Substitutions in an antibody Fv modelled against a Cannabis sativa inhibitor I9 domain-containing protein

The starting design, a pair of heavy and light variable domains, had no reliably predicted position on its target, an inhibitor I9 domain-containing protein from Cannabis sativa. All structures and binding outcomes here were computed, and none was tested experimentally.

Target: MAMADENSSSSSIHIIYTEQPPNNEEPKAYHIGILASVLGSEAAAKEALAYSYTNSASGFSAKLTPQQVALLSKDPRVLQVLPNRKMELHSGKNKAIGMLH

Starting design: VH: DVQLQESGPSLVKPSQTLSLTCSVTGDSVFRGLWSWIRKFPGNRLEYMGYVDLDGDTYYNPSLKSRISITRDTSKNQYYLDLNSVTTEDTATYYCANPPGLYWGQGTLVTVSA VL: DIVLTQSPATLSVTPGNSVSLSCRASQSIGSMLHWYQQKSHESPRLLIKAADVRMSGIPSRFSGSGSGTDFTLSINSVETEDFGMYFCQQPFREPFTFGGGTKLEIK

The predicted pose of the binder on its target:
């Protein structure tokens, strides 16, 4: 059986669109719960969470590996997972916006 | 629910700019990636680009510098400008948000002399 | 660009029979593939996200499978309302791309 790709540690920021929080659940707590279901703990979710969109759309941005993106994409609460273009660092001058914790 | 509606001219002459508006309504406005997608005659679909929550854009390289996607959040409207059109730009144009989930009804734009 | 190749281009079926539609990606996209249905004079409708996750309100006769480069949409016991165009789409890497479509028509 082949070992996992060494690039599995290669995380990048993604934008995750979600369903509206049910029962007036607090949006950030809702987003952390979704992240925790993939990352294994609330603490890991809080560390990976870059931004929680609470003013308009329901969604968040988070630092995710490709495997975690695949798992989130299958979550029924998740509508879409898209790459965050602000994380393109080929110029070497842009710091990742997703360093927000 | 979110509802999207495209509006704009149905006929545009070659070399002109195609300009379309997407008007968004609904009790729960989903302000994710406001996208434009077009369907050519023959059923080929092309993702044209989007504007995100921060006002930053992504454009399909196939459209090069011809495309501009902008927004007016006070009117809850999103716009497509496609410069220097040719007959190959004849297509049905859709706005969508999030990409793939909510679609407008589409508007056919014909580019003809 | 990631090219999605759908086959067959047209699939003729008698209602009640089952069909499978193929989508192949030019490079691995994991499970990041969506399936859309578009009937005449309608906007596309998302059926299946992430290869195998059926959207709310989509009948259970629709299912998806596959990962990597080879993906399948299955329709068990086709009904008359199922005829139309079917597109696959990858949201994995920009530019996001669509397959060329499969027309499902009555035999």
């Amino acid at each position: 059986m082949a070992m996992a790709d060494e690039n599995s540690s290669s995380s990048s920021i993604h934008i995750i669109y979600t369903e509206q929080p049910p029962n007036n659940e607090e949006p950030k707590a809702y987003h952390i719960g979704i992240l925790a279901s993939v990352l294994g703990s609330e603490a890991a979710a809080k560390e990976a969470l870059a931004y929680s969109y609470t003013n308009s759309a329901s969604g968040f941005s988070a630092k995710l590996t490709p495997q975690q993106v695949a798992l989130l994409s299958k979550d029924p609460r998740v509508l879409q997972v898209l790459p965050n273009r602000k994380m393109e660092l080929h110029s070497g001058k842009n710091k990742a916006i997703g360093m927000l914790h | 629910d979110v509802q999207l509606q495209e509006s704009g001219p149905s006929l545009v002459k070659p070399s002109q700019t195609l300009s379309l508006t997407c008007s968004v309504t609904g009790d729960s406005v989903f302000r994710g990636l406001w996208s434009w997608i077009r369907k050519f005659p023959g059923n080929r679909l092309e993702y044209m680009g989007y504007v995100d929550l921060d006002g930053d854009t992504y454009y399909n390289p196939s459209l090069k510098s011809r495309i501009s996607i902008t927004r007016d959040t006070s009117k809850n409207q999103y716009y497509l400008d496609l410069n220097s059109v040719t007959t190959e730009d004849t297509a049905t144009y859709y706005c969508a948000n999030p990409p793939g989930l909510y679609w407008g009804q589409g508007t056919l734009v014909t580019v003809s002399a | 660009d990631i090219v999605l190749t759908q086959s067959p281009a047209t699939l003729s079926v008698t209602p009640g029979n089952s069909v499978s539609l193929s989508c192949r990606a030019s490079q691995s996209i994991g499970s990041m593939l969506h399936w859309y249905q578009q009937k005449s004079h309608e906007s596309p409708r998302l059926l299946i996200k992430a290869a195998d996750v059926r959207m709310s309100g989509i009948p259970s006769r629709f299912s998806g499978s596959g990962s990597g480069t080879d993906f399948t949409l299955s329709i068990n016991s086709v009904e008359t309302e199922d005829f139309g165009m079917y597109f696959c789409q990858q949201p994995f890497r920009e530019p996001f791309t669509f397959g060329g479509g499969t027309k499902l028509e009555i035999k």

Residues are numbered sequentially along each chain. Each design was compared with the parent sequence, the best obtained up to that point.

1. Light E94K, in CDR-L3, had a negative predicted effect. It reversed a charge, but neither version docked reliably, so no contact could explain the difference.

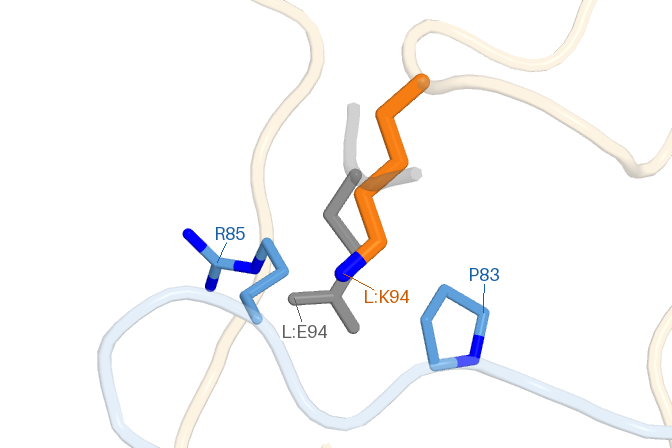
Light E94K near target P83 and R85, with the old side chain gray, the new one orange and target residues blue. Here and below, any dashes link polar atoms that lie close in one sampled model; the discussion ignores those that don't recur across predictions.

2. Heavy S28E/L101F with light D52L gave a poorer predicted binder. The placement remained uncertain, and the effects of these CDR-H1, CDR-H3 and CDR-L2 substitutions could not be separated.

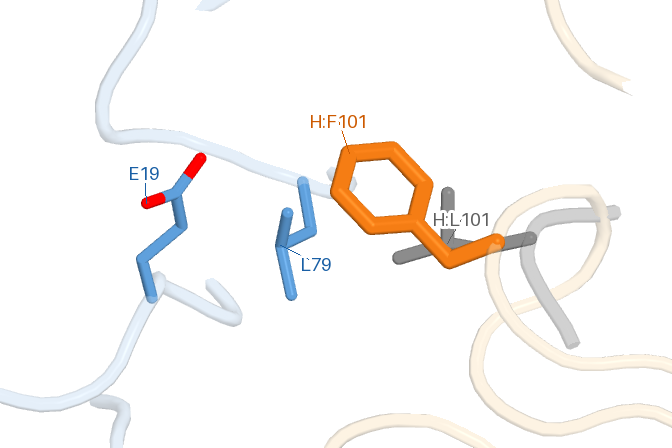
Heavy L101F with target E19 and L79.

3. Heavy G32N/L53F/P99L was predicted to improve binding and became the parent sequence. A defined pose emerged, with heavy N32 (CDR-H1) against target Y17 and heavy L99 (CDR-H3) against target Q80, both strand residues. Heavy F53 (CDR-H2) made no consistent contact at this stage. No substitution could be credited individually.

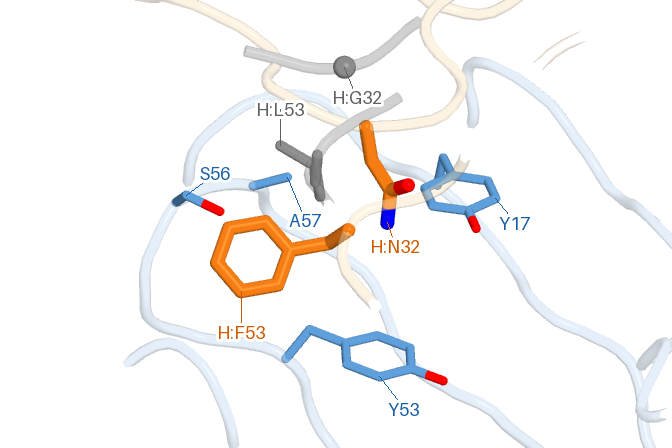
Heavy L53F and G32N with target Y17, Y53, S56 and A57.

4. With heavy L99E, the modelled interaction got much weaker. The leucine had rested on target Q80, and the glutamate variant no longer docked reliably. A charge was probably ill suited to this spot beside target L79 and L82.

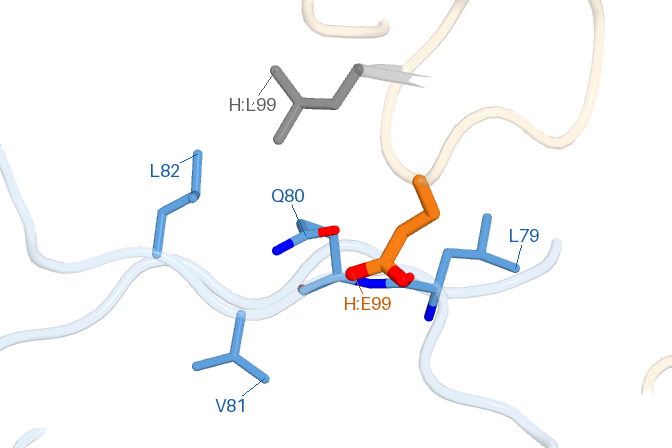
Heavy L99E, laid onto the earlier design's pose, with target L79, Q80, V81 and L82.

5. Light F96Y, in CDR-L3, was predicted to impair binding. The phenylalanine had lain against target L82, and adding a hydroxyl left the pose uncertain. The site may have offered that polar group neither room nor a partner.

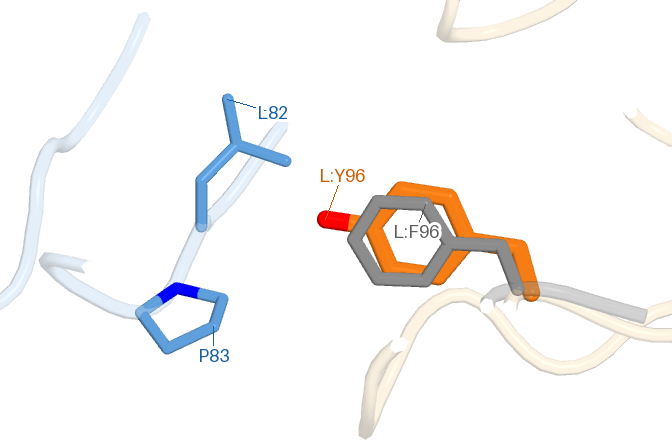
Light F96Y with target L82 and P83.

6. Heavy D52Q, in CDR-H2, improved the modelled interface and was retained. The aspartate had made no lasting contact, whereas the longer, neutral glutamine hydrogen-bonded to target Y17. The pose shifted, bringing heavy Y50 against target L82 and light K49 against target K74, so the benefit may have extended beyond the new bond.

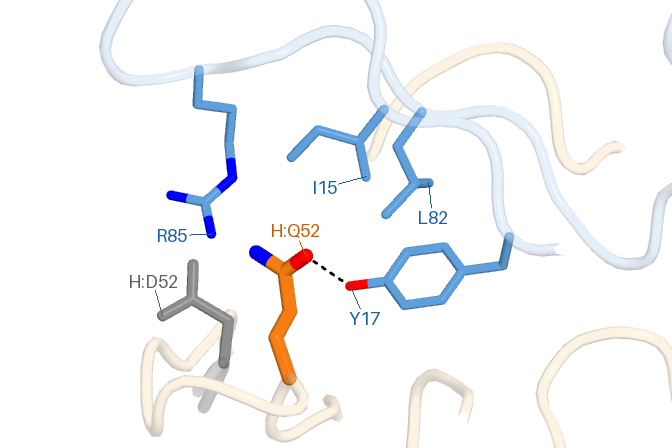
Heavy D52Q with target I15, Y17, L82 and R85.

7. Light M32Q, in CDR-L1, had a positive predicted effect and was carried forward. Methionine had packed against target S73, while glutamine only grazed the helical target residues A70 and S73. Light A50 lost its packing on target S73, but heavy R31 gained target A57 and heavy L101 gained target L79. An amide may have suited the polar serine, although the local contacts did not clearly explain the gain.

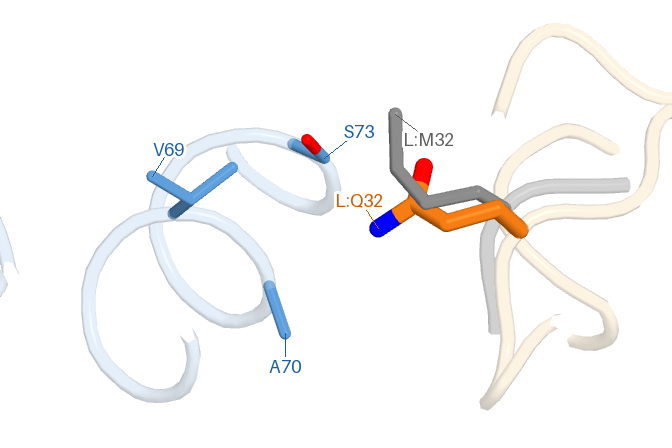
Light M32Q with target V69, A70 and S73.

8. Heavy G26A, in CDR-H1, left predicted binding essentially unchanged and was not kept. Neither residue engaged the target, and the loss of heavy R31 packing on target A57 had no evident cost.

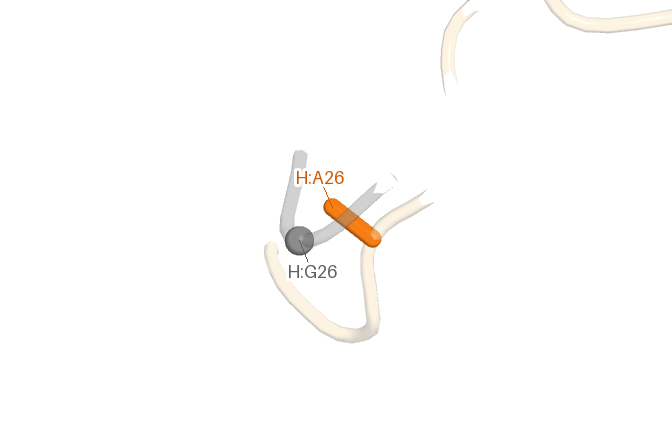
Heavy G26A, with no target residue close enough to be drawn.

9. Light V53I, in CDR-L2, made the modelled interaction weaker. Both side chains lay against target K74. Elsewhere, heavy L99 moved from target Q80 to L79, heavy L101 left target L79, and heavy D56 lost a salt bridge to target K86. The extra carbon may have disturbed the overall fit.

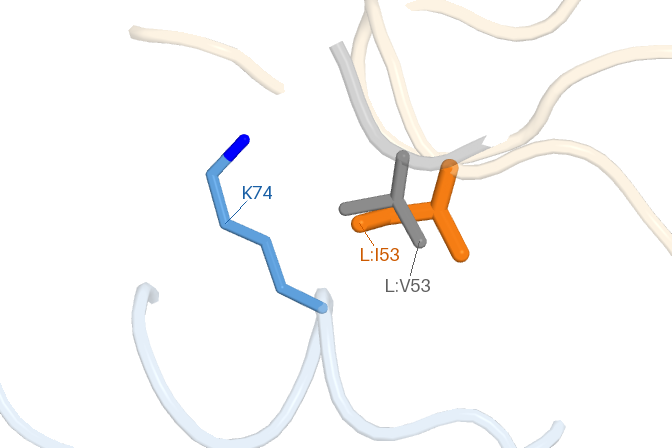
Light V53I with target K74.

10. Heavy L33F with light D52E/F96P caused the modelled interface to deteriorate. Heavy F33 (CDR-H1) kept the leucine's contacts with target Y17 and L82, and light E52 kept the salt bridge to target K74. Light P96 lost the phenylalanine's faint contact with target Q80 and L82. The pose shifted, several packing contacts were exchanged, and the light A50 backbone lost its hydrogen bond to target K74. No single cause could be isolated.

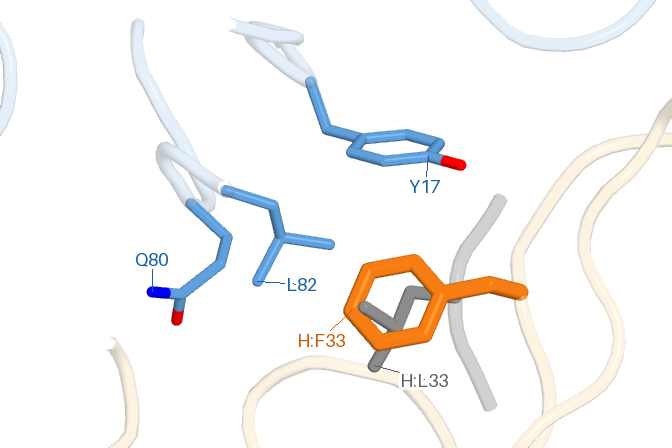
Heavy L33F with target Y17, Q80 and L82.

11. Heavy Y50W, in CDR-H2, was a poorer predicted binder. Either ring packed on target L82. Heavy L99 replaced heavy L101 against target L79, and heavy R31 left target A57. Tryptophan's bulk or the missing hydroxyl may have been responsible, but the contacts did not settle this.

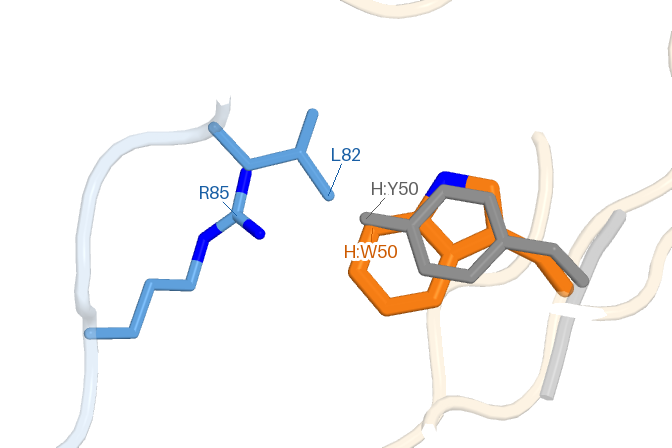
Heavy Y50W with target L82 and R85.

12. Light G30L, in CDR-L1, made the modelled interaction much stronger and entered the parent sequence. Glycine had held no steady contact, whereas leucine covered target P66 and A70, probably burying a nonpolar patch of the helix. Light Q32 settled against target A70, the heavy T57 backbone hydrogen-bonded to target R85, and heavy L99 took over target L79 from heavy L101. The gain came despite losing the salt bridge from heavy D56 to target K86.

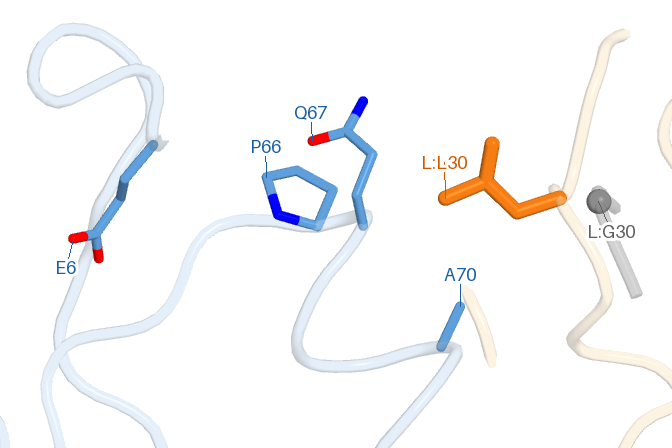
Light G30L with target E6, P66, Q67 and A70.

13. Light F92Y, in CDR-L3, had a roughly neutral predicted effect and was not adopted. Phenylalanine had made no consistent contact and tyrosine merely brushed target P66, suggesting a peripheral position.

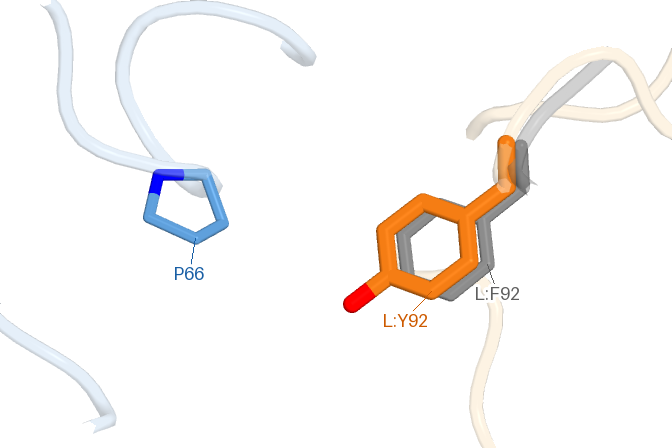
Light F92Y with target P66.

14. Light V53A was predicted to impair binding. Alanine still touched target K74, while heavy L99 lost contact with target L79. Together with design 9, this suggested that valine's size best matched the space beside the lysine.

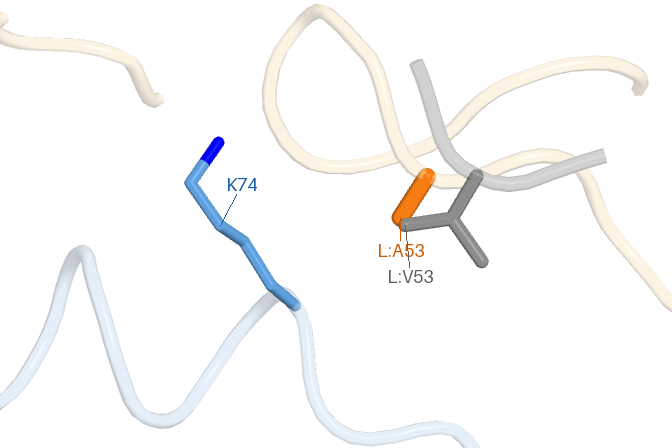
Light V53A with target K74.

15. With light D52H, the predicted effect was strongly negative. The aspartate had formed a salt bridge with target K74, which histidine scarcely reached, and the light A50 backbone bond to that lysine also disappeared. A negative charge here probably helped anchor CDR-L2.

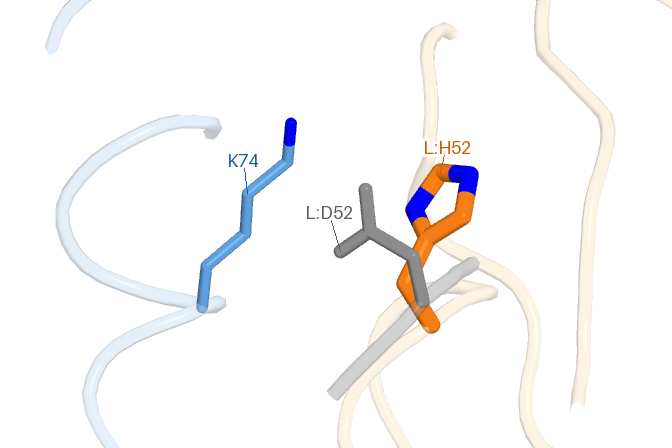
Light D52H with target K74.

16. Light K49N, in the framework, made the modelled interface deteriorate sharply. Lysine had hydrogen-bonded to the backbone of target S73, D75 and V78, where the helix gives way to a loop. The shorter, neutral asparagine reached only target S73. The pose shifted, and although heavy Q52 gained packing on target L82, heavy R31, N32 and F53 lost contacts with target N55 and S56. Lysine's reach and charge probably helped orient the whole Fv.

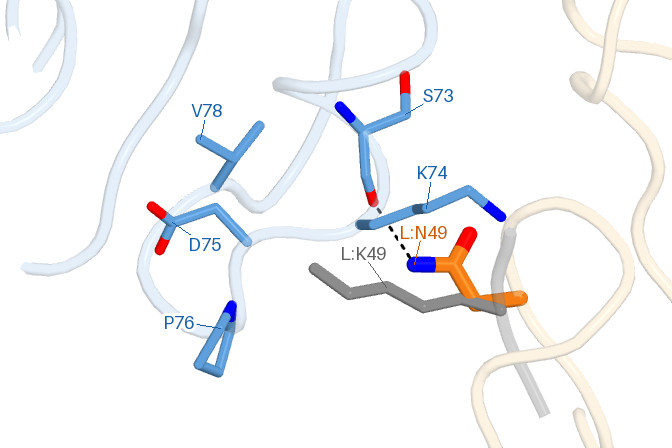
Light K49N with target S73, K74, D75, P76 and V78.

Design 12 was the best overall. It carried heavy G32N/D52Q/L53F/P99L and light G30L/M32Q, had a confidently modelled interface and was a far better predicted binder than the starting design.

Final design: VH: DVQLQESGPSLVKPSQTLSLTCSVTGDSVFRNLWSWIRKFPGNRLEYMGYVQFDGDTYYNPSLKSRISITRDTSKNQYYLDLNSVTTEDTATYYCANPLGLYWGQGTLVTVSA VL: DIVLTQSPATLSVTPGNSVSLSCRASQSILSQLHWYQQKSHESPRLLIKAADVRMSGIPSRFSGSGSGTDFTLSINSVETEDFGMYFCQQPFREPFTFGGGTKLEIK

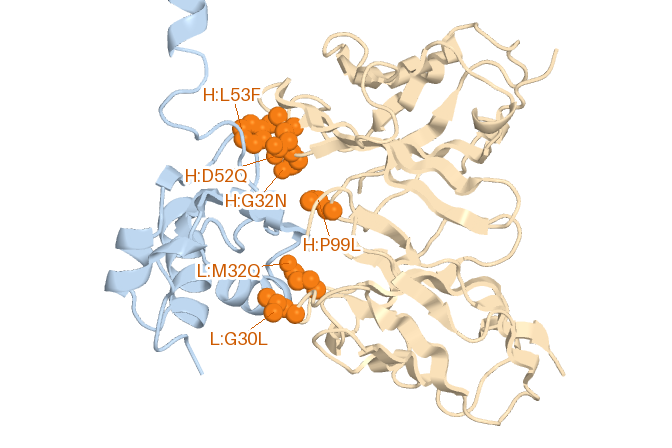
The final complex, with the target pale blue, the binder pale orange and side chains differing from the start as orange spheres.

On the target's helix, the predictions favored leucine at light 30 over target P66 and A70, and glutamine at light 32, which in the final model hydrogen-bonded to target S73. At the helix end they favored a long, positive lysine at light 49 for the target backbone, with an acidic aspartate at light 52 and a mid-sized valine at light 53 against target K74.

On the strands, they favored leucine at heavy 99 against target L79, tyrosine at heavy 50 and phenylalanine at light 96 against target L82, and a glutamine at heavy 52 bonding to target Y17. Heavy N32, L33 and F53 also met target Y17, and heavy D56 and light E94 formed salt bridges with target R85, although these contacts were not tested singly in this pose.

The predictions disfavored a negative charge at heavy 99, a hydroxyl at light 96, a larger ring at heavy 50 and resizing light 53. They weighed heavily against giving up the charged side chains at light 49 and 52.